Antibody variants against a BsuPI domain protein

The target is an intracellular proteinase inhibitor BsuPI domain-containing protein from Bacillaceae.

Target sequence, whose residues carry no prefix: MGLEAKLTYSESGPDSVMLHFVVENNSDASEMVTFRSGQRYDYILYRDGVRIEQFSEGKMFTMIYEEIMVEPGQELSFDIPLKDLQPGRHKVIVWLADSAWPGVRDRLEFDI

Starting antibody Fv, numbered sequentially along its heavy (H:) and light (L:) chains: VH: QITLKESGPTLVKPTQTLTLTCTVSGFSLTDNNVHWIRQPPGKALEWLGVILANGKTRYNAAFMSRLTITKDNSKNQVVLTMNNMDPVDTATYYCARDIDDLWDFDYWGQGTLVTVSS VL: DIQMTQSPSSLSASVGDRVTITCKASQDIKNFVAWYQQKPGKAPKLLIYDADTRFTGVPDRFSGSGYGTDFTFTISSLQPEDIATYFCQQISSSSTTFGQGTKLEIK

Co-folded model of the target and the binder:
């Protein structure tokens, strides 16, 4: 059980959306999240089955190590803008930037 | 080219300690996780554990009392140590890399069969 | 522990047949399922991840579907080179387990 993720979105313009990535501790125990850098999440975006981009690709993050204790019922929330989207069926997979938590991920599809 | 290769003894006596080395090439241990997975003959794969890029480890609860995974980033080596071997531990042992920290295993070593018998 | 119960345990089919293999999870795992092919004496190969996404270079005849607890892997038109054992894998928030496998033979 432990940490679980939920991904939703809202329209933020005619060719843009805001993803809402929420990580909640659904267990009765405190859970540790470890970030090796300034990166908090990653994503891969597809359009009509074709891979368009990955968030982390080509980016540099601060080398600041951080551990966060997430108490039962507590959430981590991230707003992720996607801009300049071309028309088509989009799929996005988002995950927490902590490799100890491989199941803290979600995906959704939307049209532009 | 990404490769992983397991090496170590192929025969171990009951109660002895198994040490296997996974040598990797084509990727960095500071940026990638390496898992150990075994397969008893004719049976399902069993995930043993992982050493993460940051050096932290996670172990399958069934094995954690006798399992240690360590690494040397500069030597491109990941080491599995498993104490108190028993004939039921006879299996092919694999090391594998995951994709983007999501634990889908895209590259596997060839595997090494370890037989535990008297 | 999340168990993955795979069926059937073995299957014999003819070239050109549609083959279906299922995995059932002991609890809701959303779409966090991968499928592997393992040929005799070889390491597994990743075919499908995220329940329905083909890994790079995997032929179109291989597909997956499912959400929650029930997952299906399909070969749309069986080829001679598809003789193998097929495994599902679940990825939970902090661990992973495998199905017991389905041995596929060509008759």
């Amino acid at each position: 059980m432990g940490l679980e993720a939920k991904l939703t979105y809202s329209e933020s313009g005619p060719d843009s959306v805001m993803l809402h990535f929420v990580v909640e501790n659904n267990s009765d125990a405190s859970e540790m999240v470890t970030f090796r850098s300034g990166q908090r999440y990653d994503y891969i975006l597809y359009r009509d089955g074709v891979r368009i981009e990955q968030f982390s690709e080509g980016k540099m993050f601060t080398m600041i190590y951080e551990e966060i204790m997430v108490e039962p019922g507590q959430e981590l929330s991230f707003d992720i803008p996607l801009k300049d989207l071309q028309p088509g069926r989009h799929k996005v997979i988002v995950w927490l930037a902590d490799s100890a938590w491989p199941g803290v991920r979600d995906r959704l599809e939307f049209d532009i | 080219q990404i490769t992983l290769k397991e090496s170590g003894p192929t025969l171990v006596k009951p109660t002895q300690t198994l040490t296997l080395t996974c040598t990797v090439s084509g990727f960095s241990l500071t940026d990638n996780n390496v898992h150990w997975i075994r397969q008893p003959p004719g049976k399902a794969l069993e995930w043993l554990g992982v050493i993460l890029a940051n050096g932290k480890t996670r172990y399958n609860a069934a094995f954690m009392s006798r399992l240690t995974i360590t690494k040397d980033n500069s030597k491109n080596q990941v080491v599995l140590t498993m104490n108190n071997m028993d004939p039921v531990d006879t299996a092919t042992y694999y090391c594998a890399r995951d994709i983007d920290d999501l634990w889908d295993f895209d590259y596997w070593g060839q595997g090494t069969l370890v037989t535990v018998s008297s | 522990d999340i168990q993955m119960t795979q069926s059937p345990s073995s299957l014999s089919a003819s070239v050109g047949d549609r083959v279906t293999i299922t995995c059932k999870a002991s609890q809701d795992i959303k779409n966090f399922v991968a499928w592997y092919q393992q040929k005799p004496g070889k390491a597994p190969k990743l075919l499908i991840y995220d329940a329905d996404t083909r890994f790079t270079g995997v032929p179109d005849r291989f597909s997956g579907s499912g959400y929650g607890t029930d997952f299906t892997f399909t070969i749309s038109s069986l080829q001679p080179e598809d003789i193998a054992t097929y495994f599902c894998q679940q990825i939970s928030s902090s661990s992973t387990t495998f199905g017991q496998g389905t041995k596929l033979e060509i008759k």

Every structure and outcome here is a computer prediction, and none was measured in a laboratory.

Problem 1. In CDR-L2, L:D50 rests against I93 and forms a salt bridge with R107. What does L:D50Y do?

Solution. Predicted affinity falls sharply, and no reliable complex emerges. Tyrosine probably fits poorly because it adds bulk and removes a negative charge beside the target's arginines.

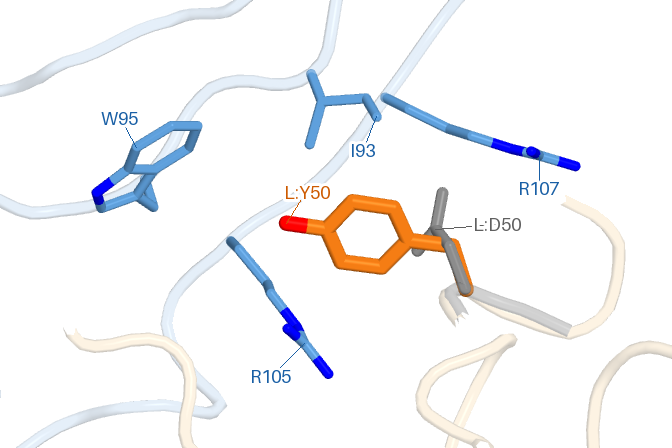
L:D50Y near I93, W95, R105 and R107, with the old side chain gray, the new one orange and target residues blue. In every panel, a dashed line is a polar contact in that particular model; the text counts only contacts that most of the models share.

Problem 2. L:N31 in CDR-L1 only grazes R107. How does L:N31F fare?

Solution. Predicted binding is improved, making this variant the incumbent, the design on which further trials build. The ring lies against I93, D106 and R107, probably covering surface that asparagine leaves open. L:K30 gains a salt bridge with D106, and L:D50 switches its bridge from R107 to R105.

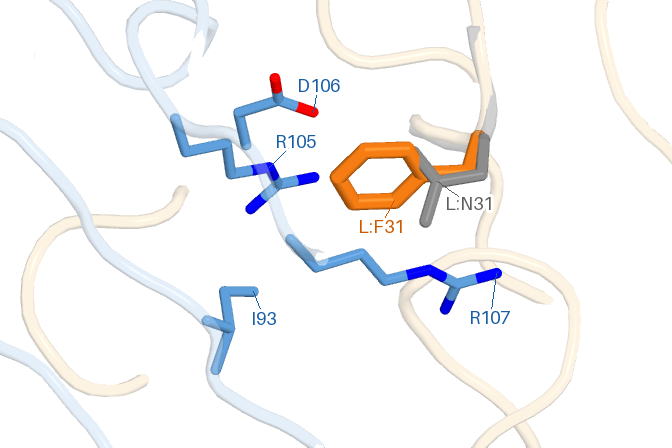
L:N31F beside I93, R105, D106 and R107.

Problem 3. H:L102 in CDR-H3 touches W95 and hydrogen-bonds through its backbone to R105, while L:F31 covers I93, D106 and R107. What follows from H:L102Q with L:F31E?

Solution. The pair is predicted to be very harmful, leaving no trustworthy binding arrangement. Losing two hydrophobic side chains is a plausible cause, though their effects cannot be separated.

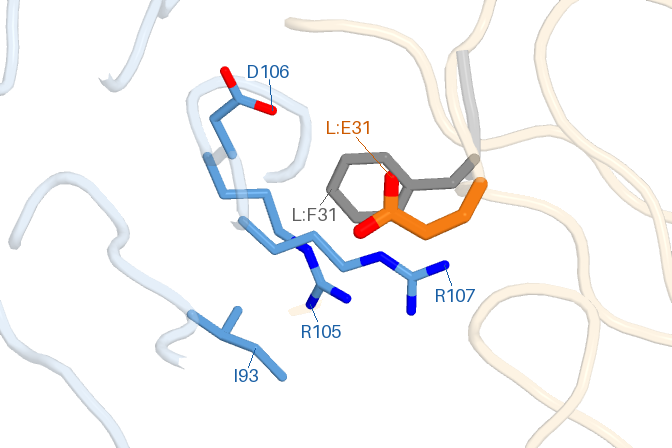
L:F31E with I93, R105, D106 and R107.

Problem 4. L:S92 in CDR-L3 makes faint contact with P102 and G103. What happens with L:S92F?

Solution. Predicted binding is greatly reduced, and the antibody cannot be placed with confidence. There may be too little room here for a ring.

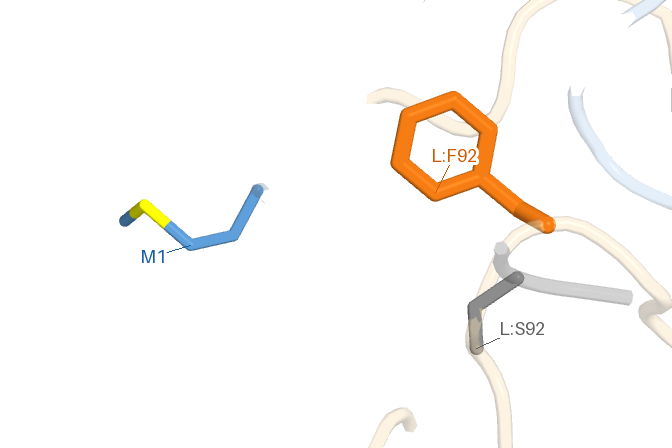
L:S92F near the target's M1.

Problem 5. L:F32 in CDR-L1 sits against G103 and R105. What is the effect of L:F32L?

Solution. Predicted affinity rises substantially, and the replacement is kept. Leucine touches the same residues, while L:F31 now reaches R105 and L:K30 hydrogen-bonds to the R105 backbone. The smaller side chain may let the loop settle against this strand.

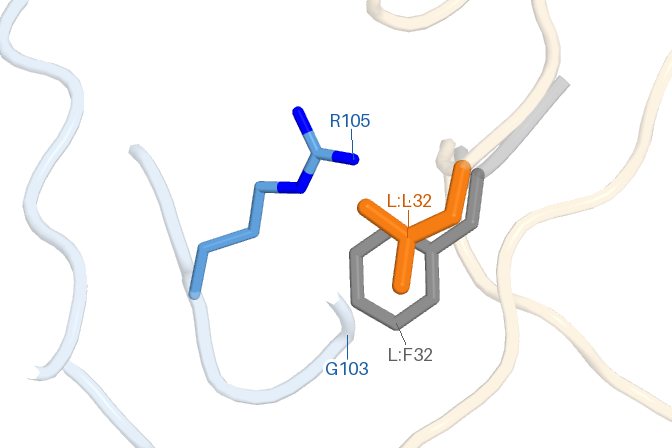
L:F32L beside G103 and R105.

Problem 6. H:L52 in CDR-H2 lies over S99 and A100. How does H:L52F compare?

Solution. Predicted binding is essentially unchanged, so the incumbent stays. Phenylalanine covers the same residues, suggesting that either hydrophobic side chain serves. Elsewhere, L:F31 gains contact with I93 and H:K56 loses its hydrogen bond to T34.

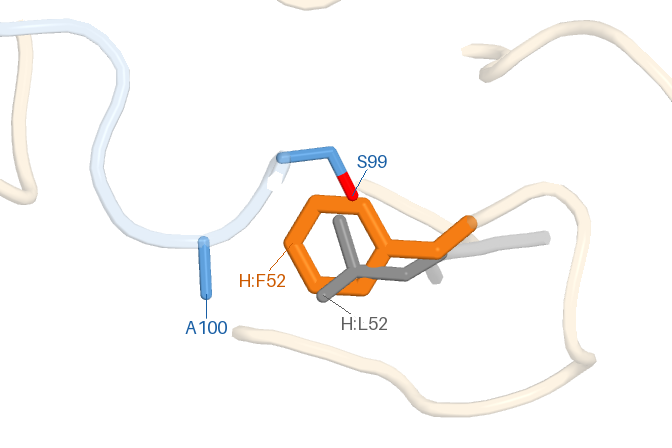
H:L52F with S99 and A100.

Problem 7. H:R58 in CDR-H2 leans on A100. What comes of H:R58F?

Solution. The variant is predicted to bind more weakly. The ring still meets A100, but L:S93 loses a backbone hydrogen bond with G103, so the replacement may disturb how CDR-L3 sits.

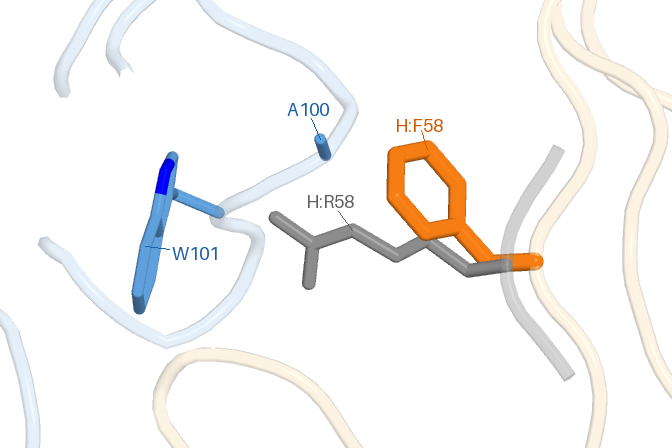
H:R58F near A100 and W101.

Problem 8. H:W103 in CDR-H3 presses against P102 and hydrogen-bonds to the S99 backbone. What does H:W103T do?

Solution. Predicted affinity decreases steeply. Threonine keeps the P102 contact but not the S99 bond. H:D100 loses hydrogen bonds to Q54 and W95, as does H:K56 to T34, although L:I2 gains contact with M1. The large indole probably both anchors the loop and positions its neighbours.

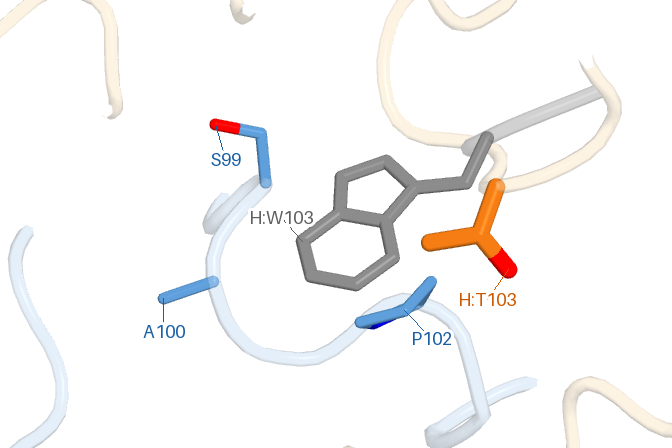
H:W103T beside S99, A100 and P102.

Problem 9. L:S92 now shares a backbone-to-backbone hydrogen bond with G103. How does L:S92T fare?

Solution. The replacement is predicted to be harmless, but brings no gain and is not kept. The backbone bond persists. This position apparently accommodates a small side chain far more easily than phenylalanine.

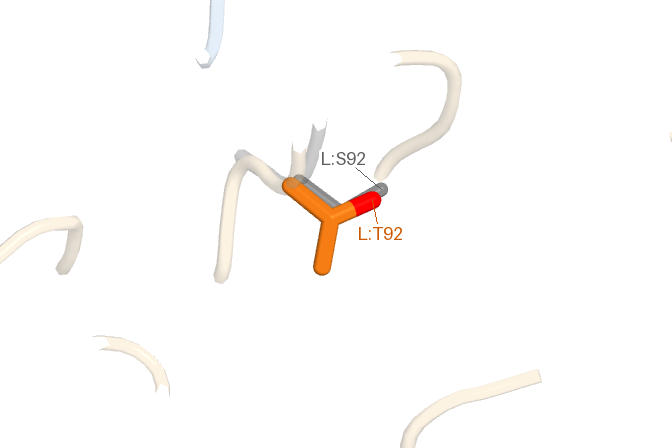
L:S92T, with no target residue close enough to draw.

Problem 10. H:R58 touches A100, and L:F31 spans R105, D106 and R107. What happens when H:R58T accompanies L:F31N?

Solution. Predicted affinity falls a long way, with no dependable model of the complex. Undoing the earlier gain at L:31 probably contributes, but the share due to H:R58T is unknown.

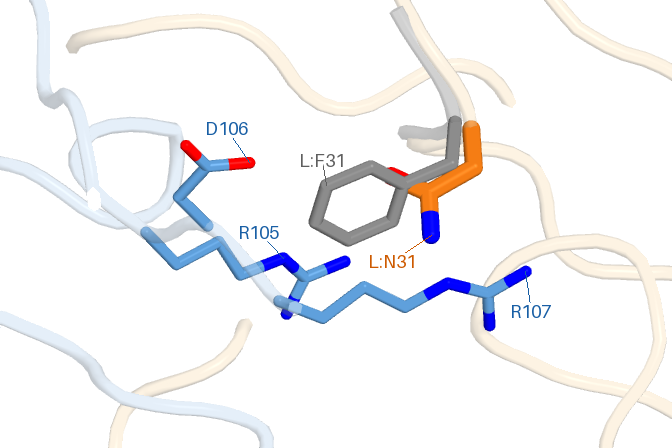
L:F31N with R105, D106 and R107.

Problem 11. In CDR-H3, H:D100 hydrogen-bonds to Q54 and meets W95 through both packing and a backbone hydrogen bond. H:D104 forms a salt bridge with R105. What do H:D100N and H:D104E do together?

Solution. The variant is predicted to bind more tightly and becomes the incumbent. Both positions keep their contacts, while H:D31 gains a salt bridge with R36 and H:L102 reaches P102. The neutral amide, the longer acid or both may seat the heavy chain better.

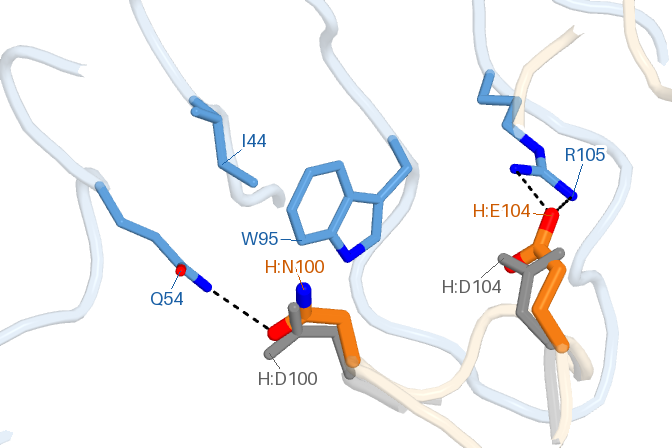
H:D100N and H:D104E among I44, Q54, W95 and R105.

Problem 12. H:N54 in CDR-H2 just brushes T34 and R36, while L:F31 lies along R105, D106 and R107. What is the effect of H:N54D with L:F31K?

Solution. Predicted binding is reduced. H:D54 contacts R36, but H:T30 and H:D31 lose their bonds to it. L:K31 touches only R107, and L:K30 loses its R105 hydrogen bond, although L:D50 regains a bridge with R107. Competition for R36 or loss of the ring could be responsible.

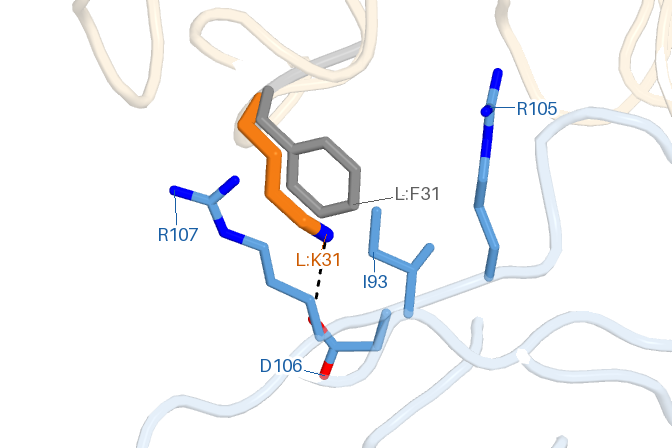
L:F31K near I93, R105, D106 and R107.

Problem 13. H:N54 lightly touches T34 and R36, and H:L102 contacts W95, P102 and R105. How does H:N54E with H:L102R compare?

Solution. Predicted affinity stays about level, and the incumbent remains. H:E54 forms a salt bridge with R36 but approaches the target's negatively charged D98, and H:A53 gains contact with R36. H:R102 keeps its W95 and R105 contacts, including the backbone bond, but loses P102 and puts positive charge beside R105. Gains and costs may cancel.

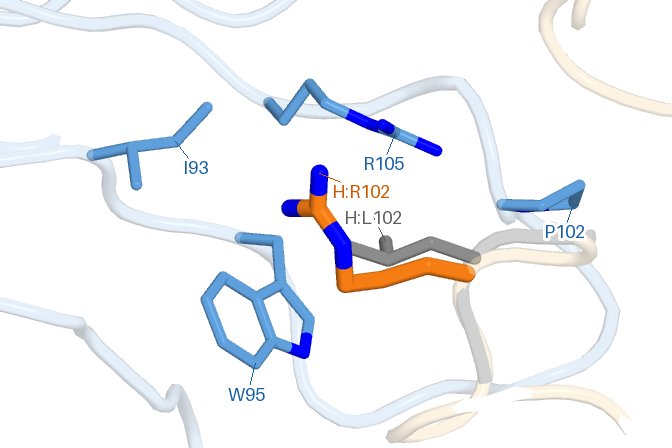
H:L102R among I93, W95, P102 and R105.

Problem 14. L:F31 rests on R105, D106 and R107. What follows from L:F31L?

Solution. There is a large decrease in predicted affinity. Leucine retains D106 and R107 but misses R105, and L:K30 loses its bond to the R105 backbone, while L:D50 gains contact with I93. Hydrophobicity alone seems insufficient without the ring's reach and flat face.

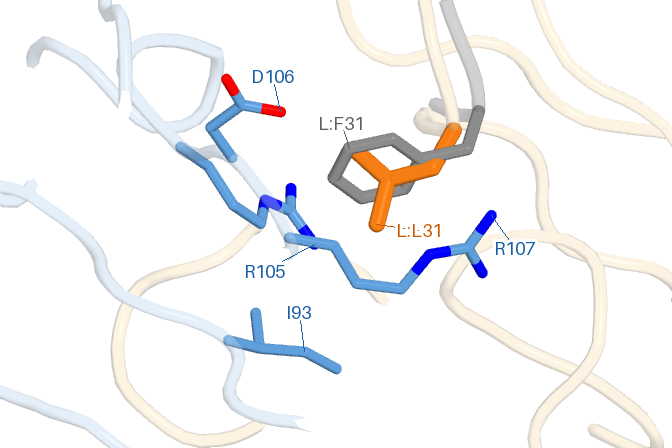
L:F31L beside I93, R105, D106 and R107.

Problem 15. H:L52 covers S99 and A100. What does H:L52K do?

Solution. It is predicted to be strongly harmful. Lysine touches only S99, and both the H:D31 bridge to R36 and the H:K56 bond to T34 disappear. A charge probably sits poorly in a spot that accepts leucine or phenylalanine.

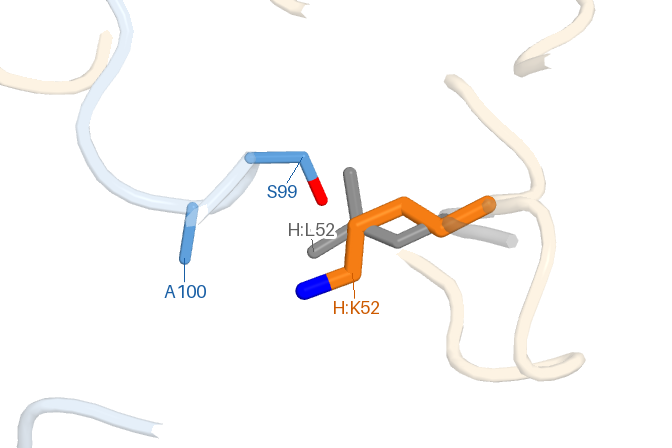
H:L52K with S99 and A100.

The best design overall carries L:N31F, L:F32L, H:D100N and H:D104E. Its interface is confidently modelled, and it is predicted to bind much more tightly than the start.

Final sequence: VH: QITLKESGPTLVKPTQTLTLTCTVSGFSLTDNNVHWIRQPPGKALEWLGVILANGKTRYNAAFMSRLTITKDNSKNQVVLTMNNMDPVDTATYYCARDINDLWEFDYWGQGTLVTVSS VL: DIQMTQSPSSLSASVGDRVTITCKASQDIKFLVAWYQQKPGKAPKLLIYDADTRFTGVPDRFSGSGYGTDFTFTISSLQPEDIATYFCQQISSSSTTFGQGTKLEIK

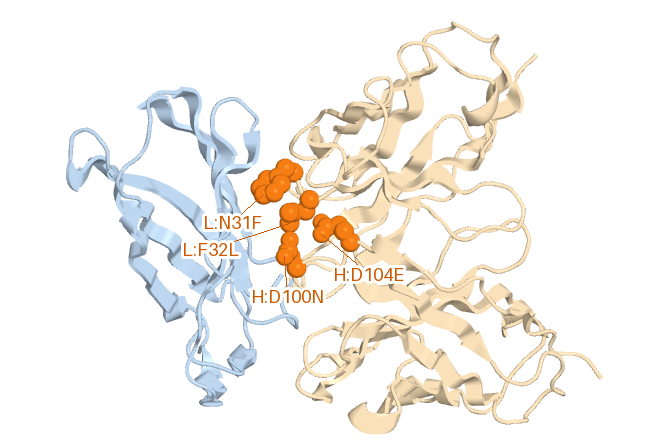
The whole final complex, with the target pale blue, the binder pale orange and side chains that differ from the start as orange spheres.

Along the target's R105 to R107 strand, the predictions favor an aromatic ring at L:31, leucine over phenylalanine at L:32, and complementary charges. Acids at L:50 and H:104 pair with R105, while the untested L:D52 and L:K30 pair with R107 and D106 respectively. On the S99 to G103 loop, they favor tryptophan at H:103, a hydrophobic side chain at H:52, arginine over phenylalanine at H:58 and a small residue at L:92. H:N100 and H:L102 cover W95, with the evidence for H:N100 and H:E104 applying only to the pair.

The predictions argue against large rings at L:50 or L:92, lysine at H:52, and giving up the aromatic side chains at L:31 or H:103.